The target is the DNA repair protein RadC from an unclassified Clostridium, possibly just one domain of it: MADLKLEKREIVKVIILNSQNVVIKTQTISYGATNSAIIDPKDIFSEAIKIGAPKIILVHNHPSGVSTPSKQDIDFTKKIEQASKIIGIQLLDHIVIGYNEFTSIKSYLLKKEGKEII

The starting binder is an antibody Fv: VH: EVQLVESGGGLVQPGGSLRLSCVASGLSAKYYQDSWVRQAPGKGLEWVSAIFNYRNLIYYSDSVKGRFTISRDSSMNTLYLQMDSLRVEDTAVYFCARHDFLDRGFPPPQSPGFEYWGQGTLVTVSS VL: QSVVTQPPSVSAAPGQKVTISCSGGSFEDDGVFVSWYQQLPGTAPKLLIYDDSKRPSGIPDRFSGSKSGTSATLDITGLQTGDEADYYCGTHDTITFIDVFGGGTKLTVL

The two are predicted to dock like this:
């Protein structure tokens, strides 16, 4: 039963970037954590810290094909943004991948809340 | 329909430099990824570099990292590949190619592949 | 780095079916999709198959693709002499936007 759930979960990855937005490395963080509260912030940043990279992007897919961020996606993004400021590694964005579309959570929050979170 | 045309190939000595251009025309999706793909004589295709128009994310293969620089003009019509410190093994036909994420059908594709290719431009690096 | 492997050549007679294989460990990763390209002599590659099994407009249904486990295949039925070409599989990671090509397979129609 647990194996069946894992096969249908979202994938969360971190794209690790240099100062010129060149991709240094990509890392898979989670295989189907539909509740982002499970993902530990230290797992998001650990590889970027080892490399000494200045920037990261969070990416995950929605199996539904809809790229609209959930409340959980937004809350997770805000949590990681706070941690990024302390650690000194910029969270450049959090991207939700759907069918033939994606949504920048940074842009989504600017439209919806009239403020820049990232 | 997108059309891609490469130029700038030629003969150069090892250690030299060339700049390739790829001019795009036609309607494209909101998001697309342009790549340089090369093919040495009698060999297969090798992905070299890419730029994705979302935040101009840039990728380099390990074989060219530190020597080649991909860029795009402000109009988004022309893709460049600056090739420095050229080596004999860089000899190839260089293609530009595009992943165009425009929905072409139902259901929409997750990965459209390289739907658009230029004709290629030959770079020869020899002493 | 990801490795994608193809046999160097295959052959079959006109009118027959041929299967071209492609293998890679990344094929099991969620968000990684296989595409297939035909390259006629002296020309640029042409997209035959995307999203593992979908055909772009203008590609006849005698070309079909599939993916299972770490393996993908391109099937060509009703072979014609004009199908003699090099065939490449490639992967695209929809999360990282990284691409990889196989080494190519030369199809000879005898």
């Amino acid at each position: 039963m647990a194996d069946l759930k894992l096969e249908k979960r979202e994938i969360v990855k971190v794209i690790i970037l240099n100062s010129q937005n060149v991709v240094i490395k990509t890392q898979t963080i989670s295989y189907g954590a539909t509740n982002s509260a499970i993902i530990d912030p230290k797992d998001i940043f650990s590889e970027a810290i080892k490399i000494g990279a200045p920037k990261i992007i969070l990416v995950h897919n929605h199996p539904s094909g809809v790229s609209t961020p959930s409340k959980q996606d937004i809350d997770f993004t805000k949590k990681i943004e706070q941690a990024s400021k302390i650690i000194g590694i910029q969270l450049l964005d959090h991207i939700v991948i759907g069918y033939n579309e994606f949504t920048s959570i940074k842009s989504y929050l600017l439209k919806k809340e009239g403020k820049e979170i990232i | 329909e997108v059309q891609l045309v490469e130029s700038g190939g030629g003969l150069v000595q090892p250690g030299g430099s060339l700049r390739l251009s790829c001019v795009a025309s036609g309607l494209s999706a909101k998001y697309y990824q342009d790549s340089w793909v090369r093919q040495a004589p009698g060999k297969g295709l090798e992905w070299v570099s890419a730029i994705f128009n979302y935040r101009n994310l840039i990728y380099y293969s390990d074989s060219v990292k530190g020597r080649f620089t991909i860029s795009r003009d402000s109009s988004m019509n022309t893709l460049y590949l600056q090739m420095d410190s050229l080596r004999v093994e860089d000899t190839a036909v260089y293609f530009c190619a595009r992943h165009d994420f425009l929905d072409r059908g139902f259901p929409p594709p997750q990965s459209p592949g390289f739907e658009y290719w230029g004709q290629g431009t030959l770079v020869t690096v020899s002493s | 780095q990801s490795v994608v492997t193809q046999p160097p050549s295959v052959s079959a007679a006109p009118g027959q079916k041929v299967t071209i294989s492609c293998s890679g460990g990344s094929f099991e990763d969620d968000g990684v999709f296989v595409s297939w390209y035909q390259q006629l002599p002296g020309t640029a590659p042409k997209l035959l198959i995307y999203d593992d099994s979908k055909r772009p407009s203008g590609i006849p249904d005698r070309f079909s693709g599939s993916k299972s486990g770490t393996s993908a295949t391109l099937d060509i039925t009703g072979l014609q002499t004009g199908d003699e070409a090099d065939y490449y599989c490639g992967t695209h990671d929809t999360i990282t936007f990284i691409d990889v090509f196989g080494g190519g397979t030369k199809l000879t129609v005898l």

Heavy-chain residues carry the prefix H:, light-chain residues L:, and target residues none. Numbering is sequential along each chain and follows no antibody scheme. All structures and binding outcomes here are computed, not measured.

The site is a stretch of strands rich in hydrophobic residues, including I11, I15, L17, I57, V59, I95, I97 and F102, with the charged K13 among them. Around it lie loops bearing N21 to V23, L92 and D93, and Y99 to E101. CDR-H2 sits between N21 and F102, CDR-H3 reaches Y99 and N100, and CDR-L3 lies over I11 and K13. Each trial mutates the best design so far, called the reference, and is compared with it.

Trial 1 sets H:Y54→E/H:Y59→W against the starting design, and its binding is predicted to be far worse. In the reference, H:Y54 hydrogen-bonds to D93 and packs against D93, I95 and F102, while H:Y59 rests on V23. The variant has no reliable placement on the target, so there are no new contacts to read. Glutamate would remove an aromatic ring and bring negative charge up to D93, a plausible cause, although the bulkier tryptophan may share the blame.

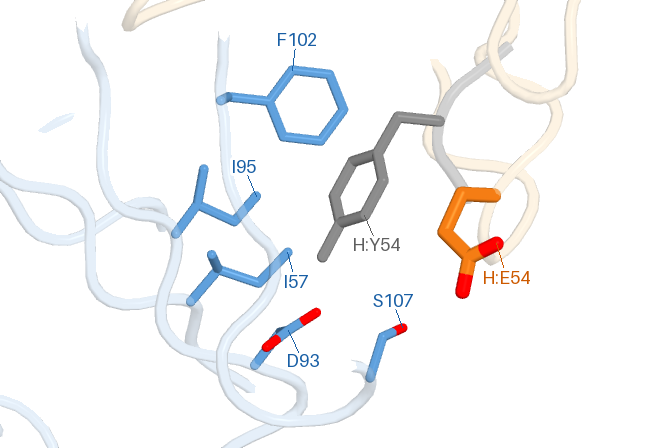
H:Y54→E near I57, D93, I95 and F102, with the old side chain gray, the new one orange and target residues blue. Throughout, dashed lines are the polar contacts of just the one model drawn; only those that persist from model to model count as bonds in the text.

In trial 2, with H:Y59→P, the modelled hold on the target is far weaker. The tyrosine's packing on V23 gives way to a complex too uncertain to interpret. Proline lacks both the ring's reach and a backbone NH, and it probably distorts the segment where neighbouring H:I58 pairs with the target's backbone.

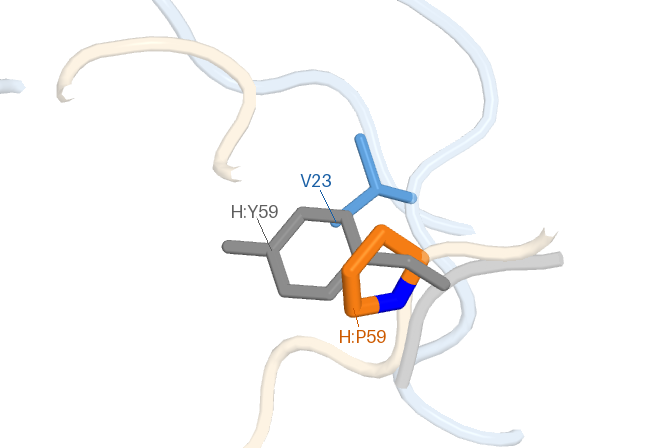
H:Y59→P beside V23, laid onto the reference pose.

When trial 3 applies H:Y31→L/H:R55→L/L:F97→L, binding is expected to weaken. H:R55 forms a salt bridge with D93, packs on L92 and hydrogen-bonds to its backbone. Leucine keeps none of this, retaining only the position's backbone hydrogen bond to N21. H:L31 loses the tyrosine's contact with F102, the unmutated H:F52 also comes off F102, and L:L97 gives up a faint contact with I97. The cost cannot be assigned to any one mutation.

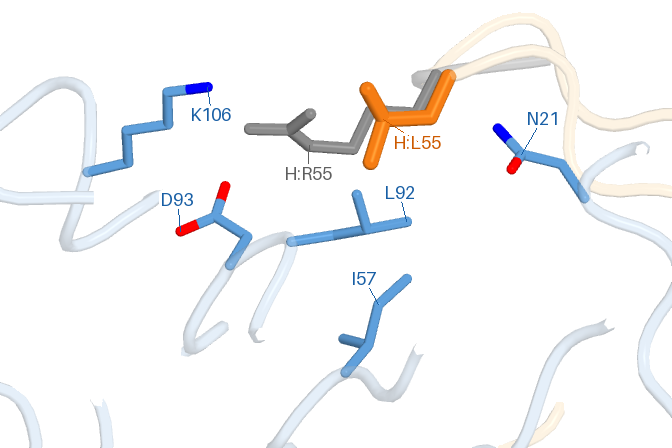
H:R55→L with N21, I57, L92, D93 and K106.

For trial 4, H:I58→D/L:I95→L/L:T96→W, the interface is predicted to bind far worse. H:I58 makes backbone-to-backbone hydrogen bonds with N21 and V23 while its side chain lies on V22. In CDR-L3, L:I95 packs against I11, K13 and V59, and L:T96 against T26. No dependable pose emerges for the variant. Aspartate suits strand-like pairing and a valine neighbour poorly, and tryptophan may crowd T26, but this trial cannot separate the mutations.

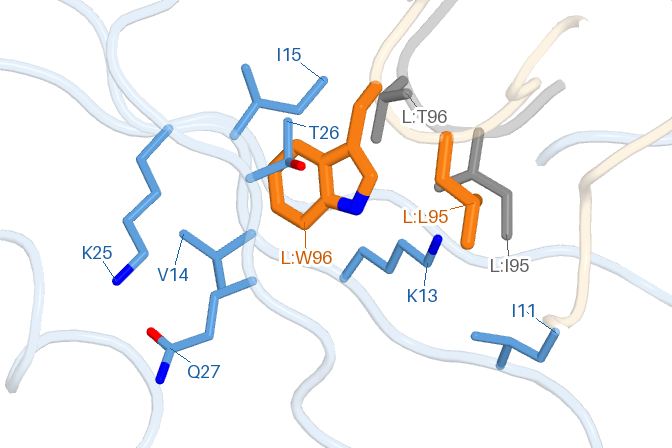
L:I95→L/L:T96→W near I11, K13, I15 and T26, laid onto the reference pose.

In trial 5, computed binding by H:R55→G trails the reference by a wide margin, and the antibody's position becomes uncertain. Glycine removes the side chain that engages D93 and L92. Since the leucine variant of trial 3 keeps its pose without the salt bridge, lost charge is unlikely to be the whole story. Glycine may also loosen the loop that bonds to N21.

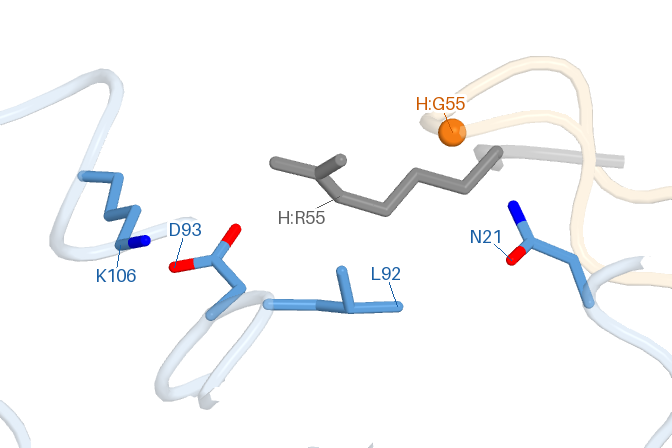
H:R55→G with N21, L92, D93 and K106.

Trial 6 tests H:L57→R, and its predicted binding is far worse. The leucine nestles against L17 and I57, whereas the arginine variant finds no convincing fit. A long, charged side chain is probably costly to bury between these hydrophobic residues.

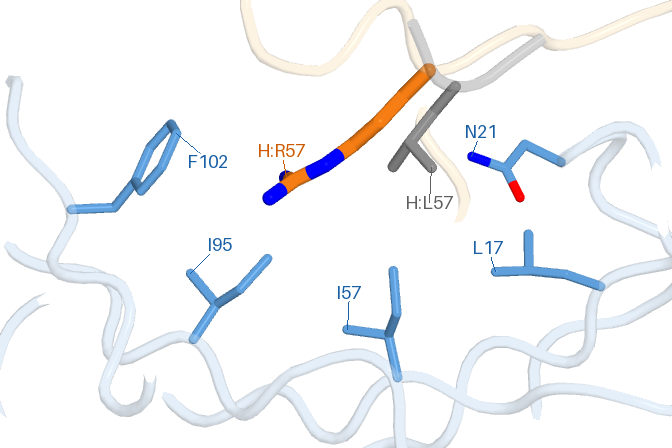
H:L57→R near L17, N21 and I57, laid onto the reference pose.

In trial 7, with H:Y54→K/H:F101→Y, the hold on the target is modelled as far weaker. The reference has H:Y54 on D93, I95 and F102, and the backbone of H:F101 hydrogen-bonded to N100. The variant cannot be placed reliably. Lysine could in principle pair with D93, yet this variant fares as poorly as the glutamate one. That suggests the tyrosine ring matters more than charge, though both trials carry a second mutation.

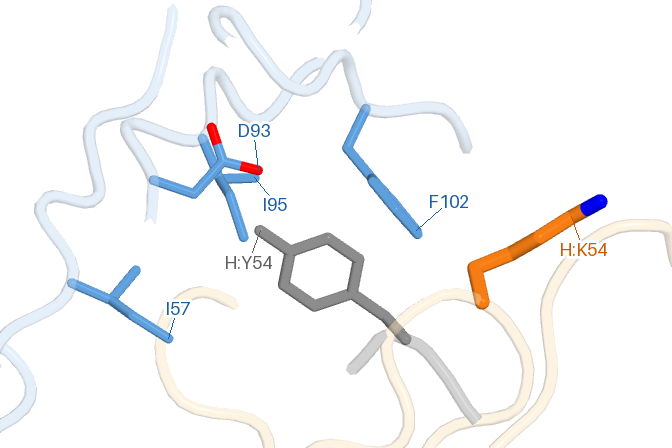
H:Y54→K with I57, D93, I95 and F102.

When trial 8 applies H:S111→G/L:D93→E, binding is expected to strengthen. L:E93 keeps the aspartate's salt bridge to K13, with a longer side chain. H:G111 grazes N100, where serine has no consistent contact, and H:R104 now packs on E101. Extra reach toward K13 or a more pliable CDR-H3 could be responsible. Both mutations enter the reference.

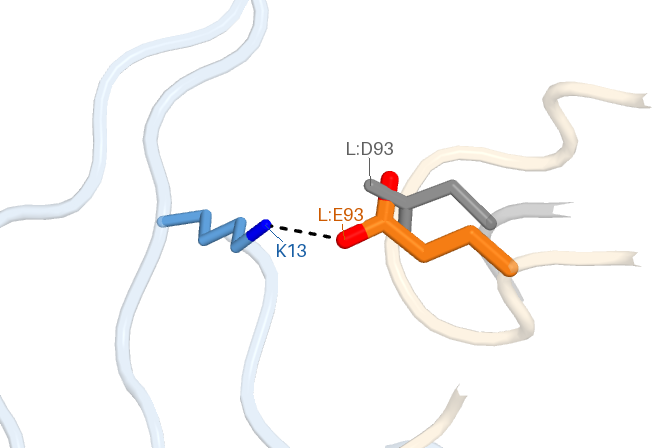
L:D93→E beside K13.

For trial 9, L:I95→L, the interface is predicted to bind better. Leucine keeps the isoleucine's contacts with I11, K13, V59 and N61 and adds H60 and I97. Nearby, L:F97 settles onto I15 and the target's I95, although H:P109 leaves N100. Moving the side-chain branch one carbon outward seems to seat CDR-L3 better on the hydrophobic strands. The mutation is kept, and it now looks an unlikely cause of the loss in trial 4.

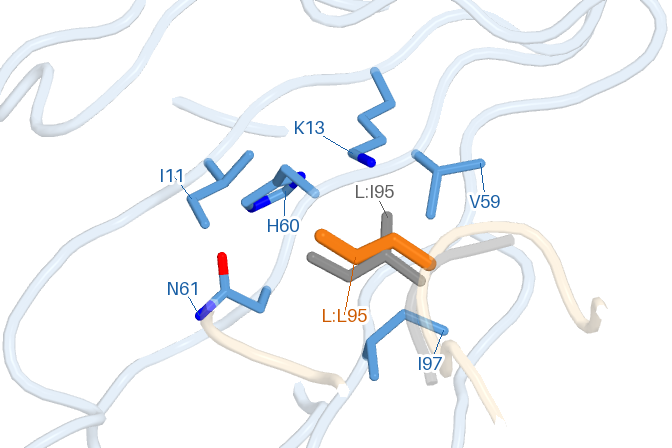
L:I95→L among I11, K13, V59, H60, N61 and I97.

In trial 10, computed binding by H:Y31→V falls behind the reference. Valine still packs on F102, as this CDR-H1 tyrosine does, but H:R55 loses its hydrogen bond to the L92 backbone and H:R104 leaves E101. With the leucine of trial 3 also in mind, a large ring here may support the surrounding loops better than an aliphatic side chain.

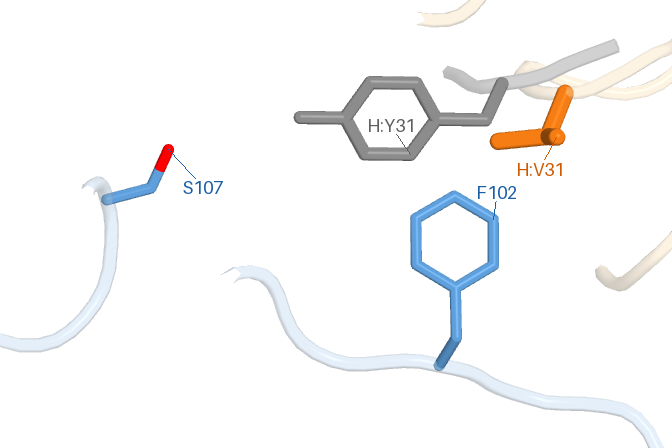
H:Y31→V near F102 and S107.

Trial 11 compares H:F101→W with the reference, and predicted binding is about the same. By this stage H:F101 has no persistent target contact, whereas tryptophan lies against N100, E101 and F102. The added contacts bring no clear benefit and do not reveal why. Phenylalanine stays.

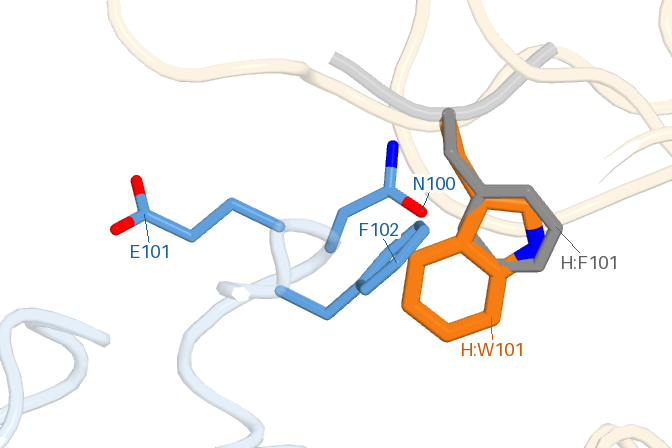
H:F101→W with N100, E101 and F102.

In trial 12, with H:L102→Y/H:Q110→R/L:D30→E, the modelled hold on the target is stronger. H:R110 hydrogen-bonds to N100 through its backbone, where glutamine only brushes that residue. H:Y102 also bonds to N100 through its backbone, much as the leucine does. In CDR-L1, L:E30 extends the aspartate's light contact with R9 and I11 to K8 and N61. A better-seated CDR-H3 and an acid reaching toward basic residues are both plausible contributors, and all three mutations are carried forward.

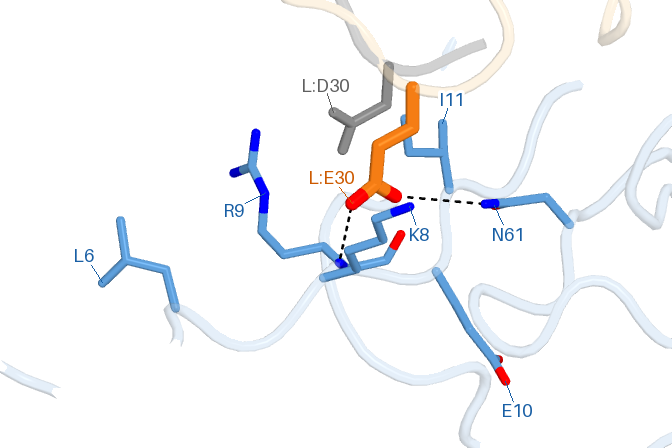
L:D30→E near K8, R9, I11 and N61.

When trial 13 applies H:Y102→T/H:P112→E, binding is expected to weaken. The backbone hydrogen bond from H:Y102 to N100 disappears, as does the slight contact of H:P112 with N100, and neither replacement engages the target steadily. Threonine's branching or the loss of proline's rigidity may reshape CDR-H3, showing how a backbone contact can depend on side chains.

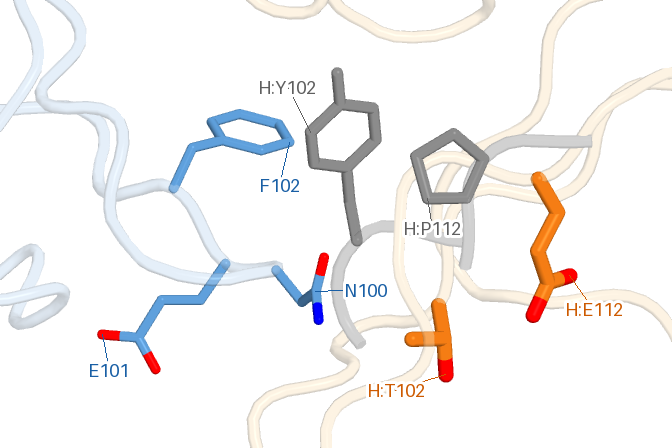
H:Y102→T/H:P112→E near N100, E101 and F102.

For trial 14, H:F101→W on the updated reference, the interface is predicted to bind much as before. Phenylalanine now skims N100, while tryptophan packs on F102 and H:R104 gains a hydrogen bond to T68. Again the new contacts yield no clear advantage, and the reference stands.

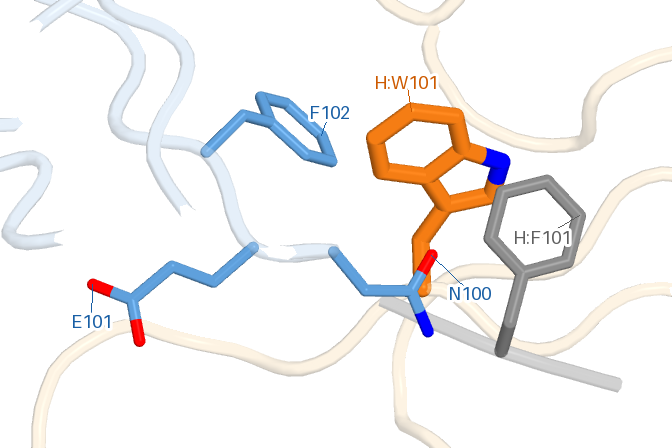
H:F101→W beside N100, E101 and F102.

In trial 15, computed binding by H:F52→L trails the reference. Phenylalanine packs against F102, but leucine makes no lasting contact with the target. L:F97 gains a contact with F102, evidently without making up the difference. The flat, larger ring seems better suited to meeting this aromatic residue.

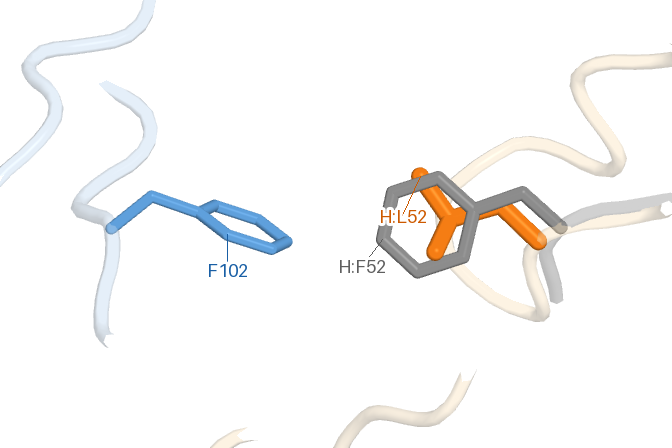
H:F52→L beside F102.

Trial 16 tests H:L57→V/H:D100→E/H:F101→W, and its binding is predicted to be far worse, with no trustworthy pose. In the reference, H:L57 packs on L17 and I57, H:D100 has no regular target contact, and H:F101 just touches N100. Tryptophan alone is neutral, so suspicion falls on the other two mutations or on the combination. Valine may be too short for its hydrophobic partners, or glutamate may disturb CDR-H3 from within.

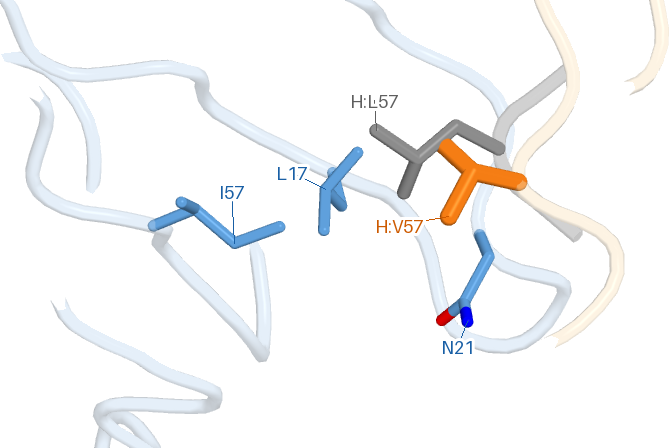
H:L57→V near L17, N21 and I57, laid onto the reference pose.

In trial 17, with H:E115→L, the modelled hold on the target is essentially unchanged. Neither side chain at this CDR-H3 position makes steady contact with RadC, which probably explains why exchanging a charge for a hydrophobic group matters so little. The mutation is not kept.

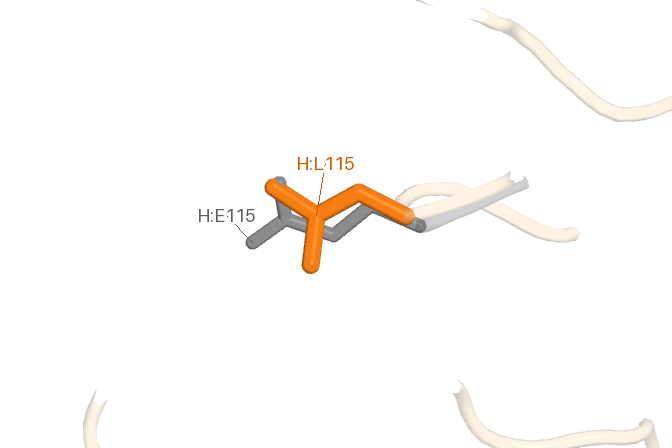
H:E115→L, with no target residue close enough to be drawn.

The best design overall is the one from trial 12, carrying H:L102→Y/H:Q110→R/H:S111→G/L:D30→E/L:D93→E/L:I95→L. It is predicted to bind far better than the starting antibody, with a confidently modelled interface that also includes hydrogen bonds from L:D51 and L:K54 in CDR-L2 to Y99.

Its sequence is: VH: EVQLVESGGGLVQPGGSLRLSCVASGLSAKYYQDSWVRQAPGKGLEWVSAIFNYRNLIYYSDSVKGRFTISRDSSMNTLYLQMDSLRVEDTAVYFCARHDFYDRGFPPPRGPGFEYWGQGTLVTVSS VL: QSVVTQPPSVSAAPGQKVTISCSGGSFEDEGVFVSWYQQLPGTAPKLLIYDDSKRPSGIPDRFSGSKSGTSATLDITGLQTGDEADYYCGTHETLTFIDVFGGGTKLTVL

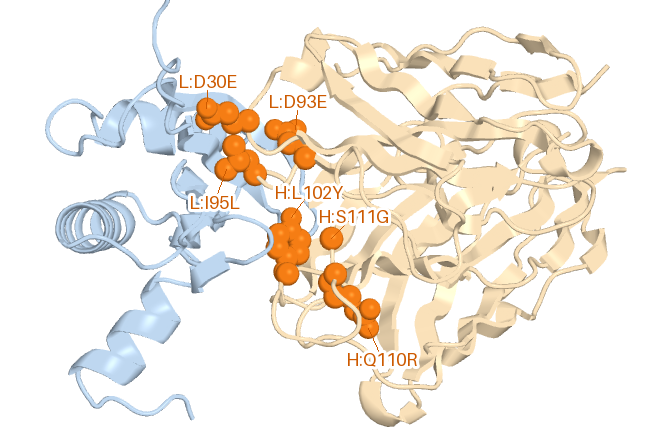
The final complex, with the target pale blue, the binder pale orange and side chains that differ from the start as orange spheres.

For this target, the predictions favor keeping CDR-H2 intact as the core of the interface. F102 is best met by the aromatic rings of H:Y31, H:F52 and H:Y54, and D93 by the hydrogen bond from H:Y54 and the salt bridge from H:R55. L17 and I57 suit a leucine at H:57, while H:I58 and H:Y59 maintain the backbone pairing and packing along N21 to V23.

Around that core, they favor leucine at L:95 on the hydrophobic strands, flanked by L:F97, and an acidic side chain at L:93 for K13. CDR-H3 does best when its backbone reaches N100 from H:102 and H:110, though the individual benefits of the mutations made in groups remain unresolved. Tryptophan at H:101 and leucine at H:115 offer no predicted gain. The changes to avoid are smaller side chains around F102, glycine at H:55, proline at H:59, and charge at H:57 or, less certainly, at H:54 and H:58.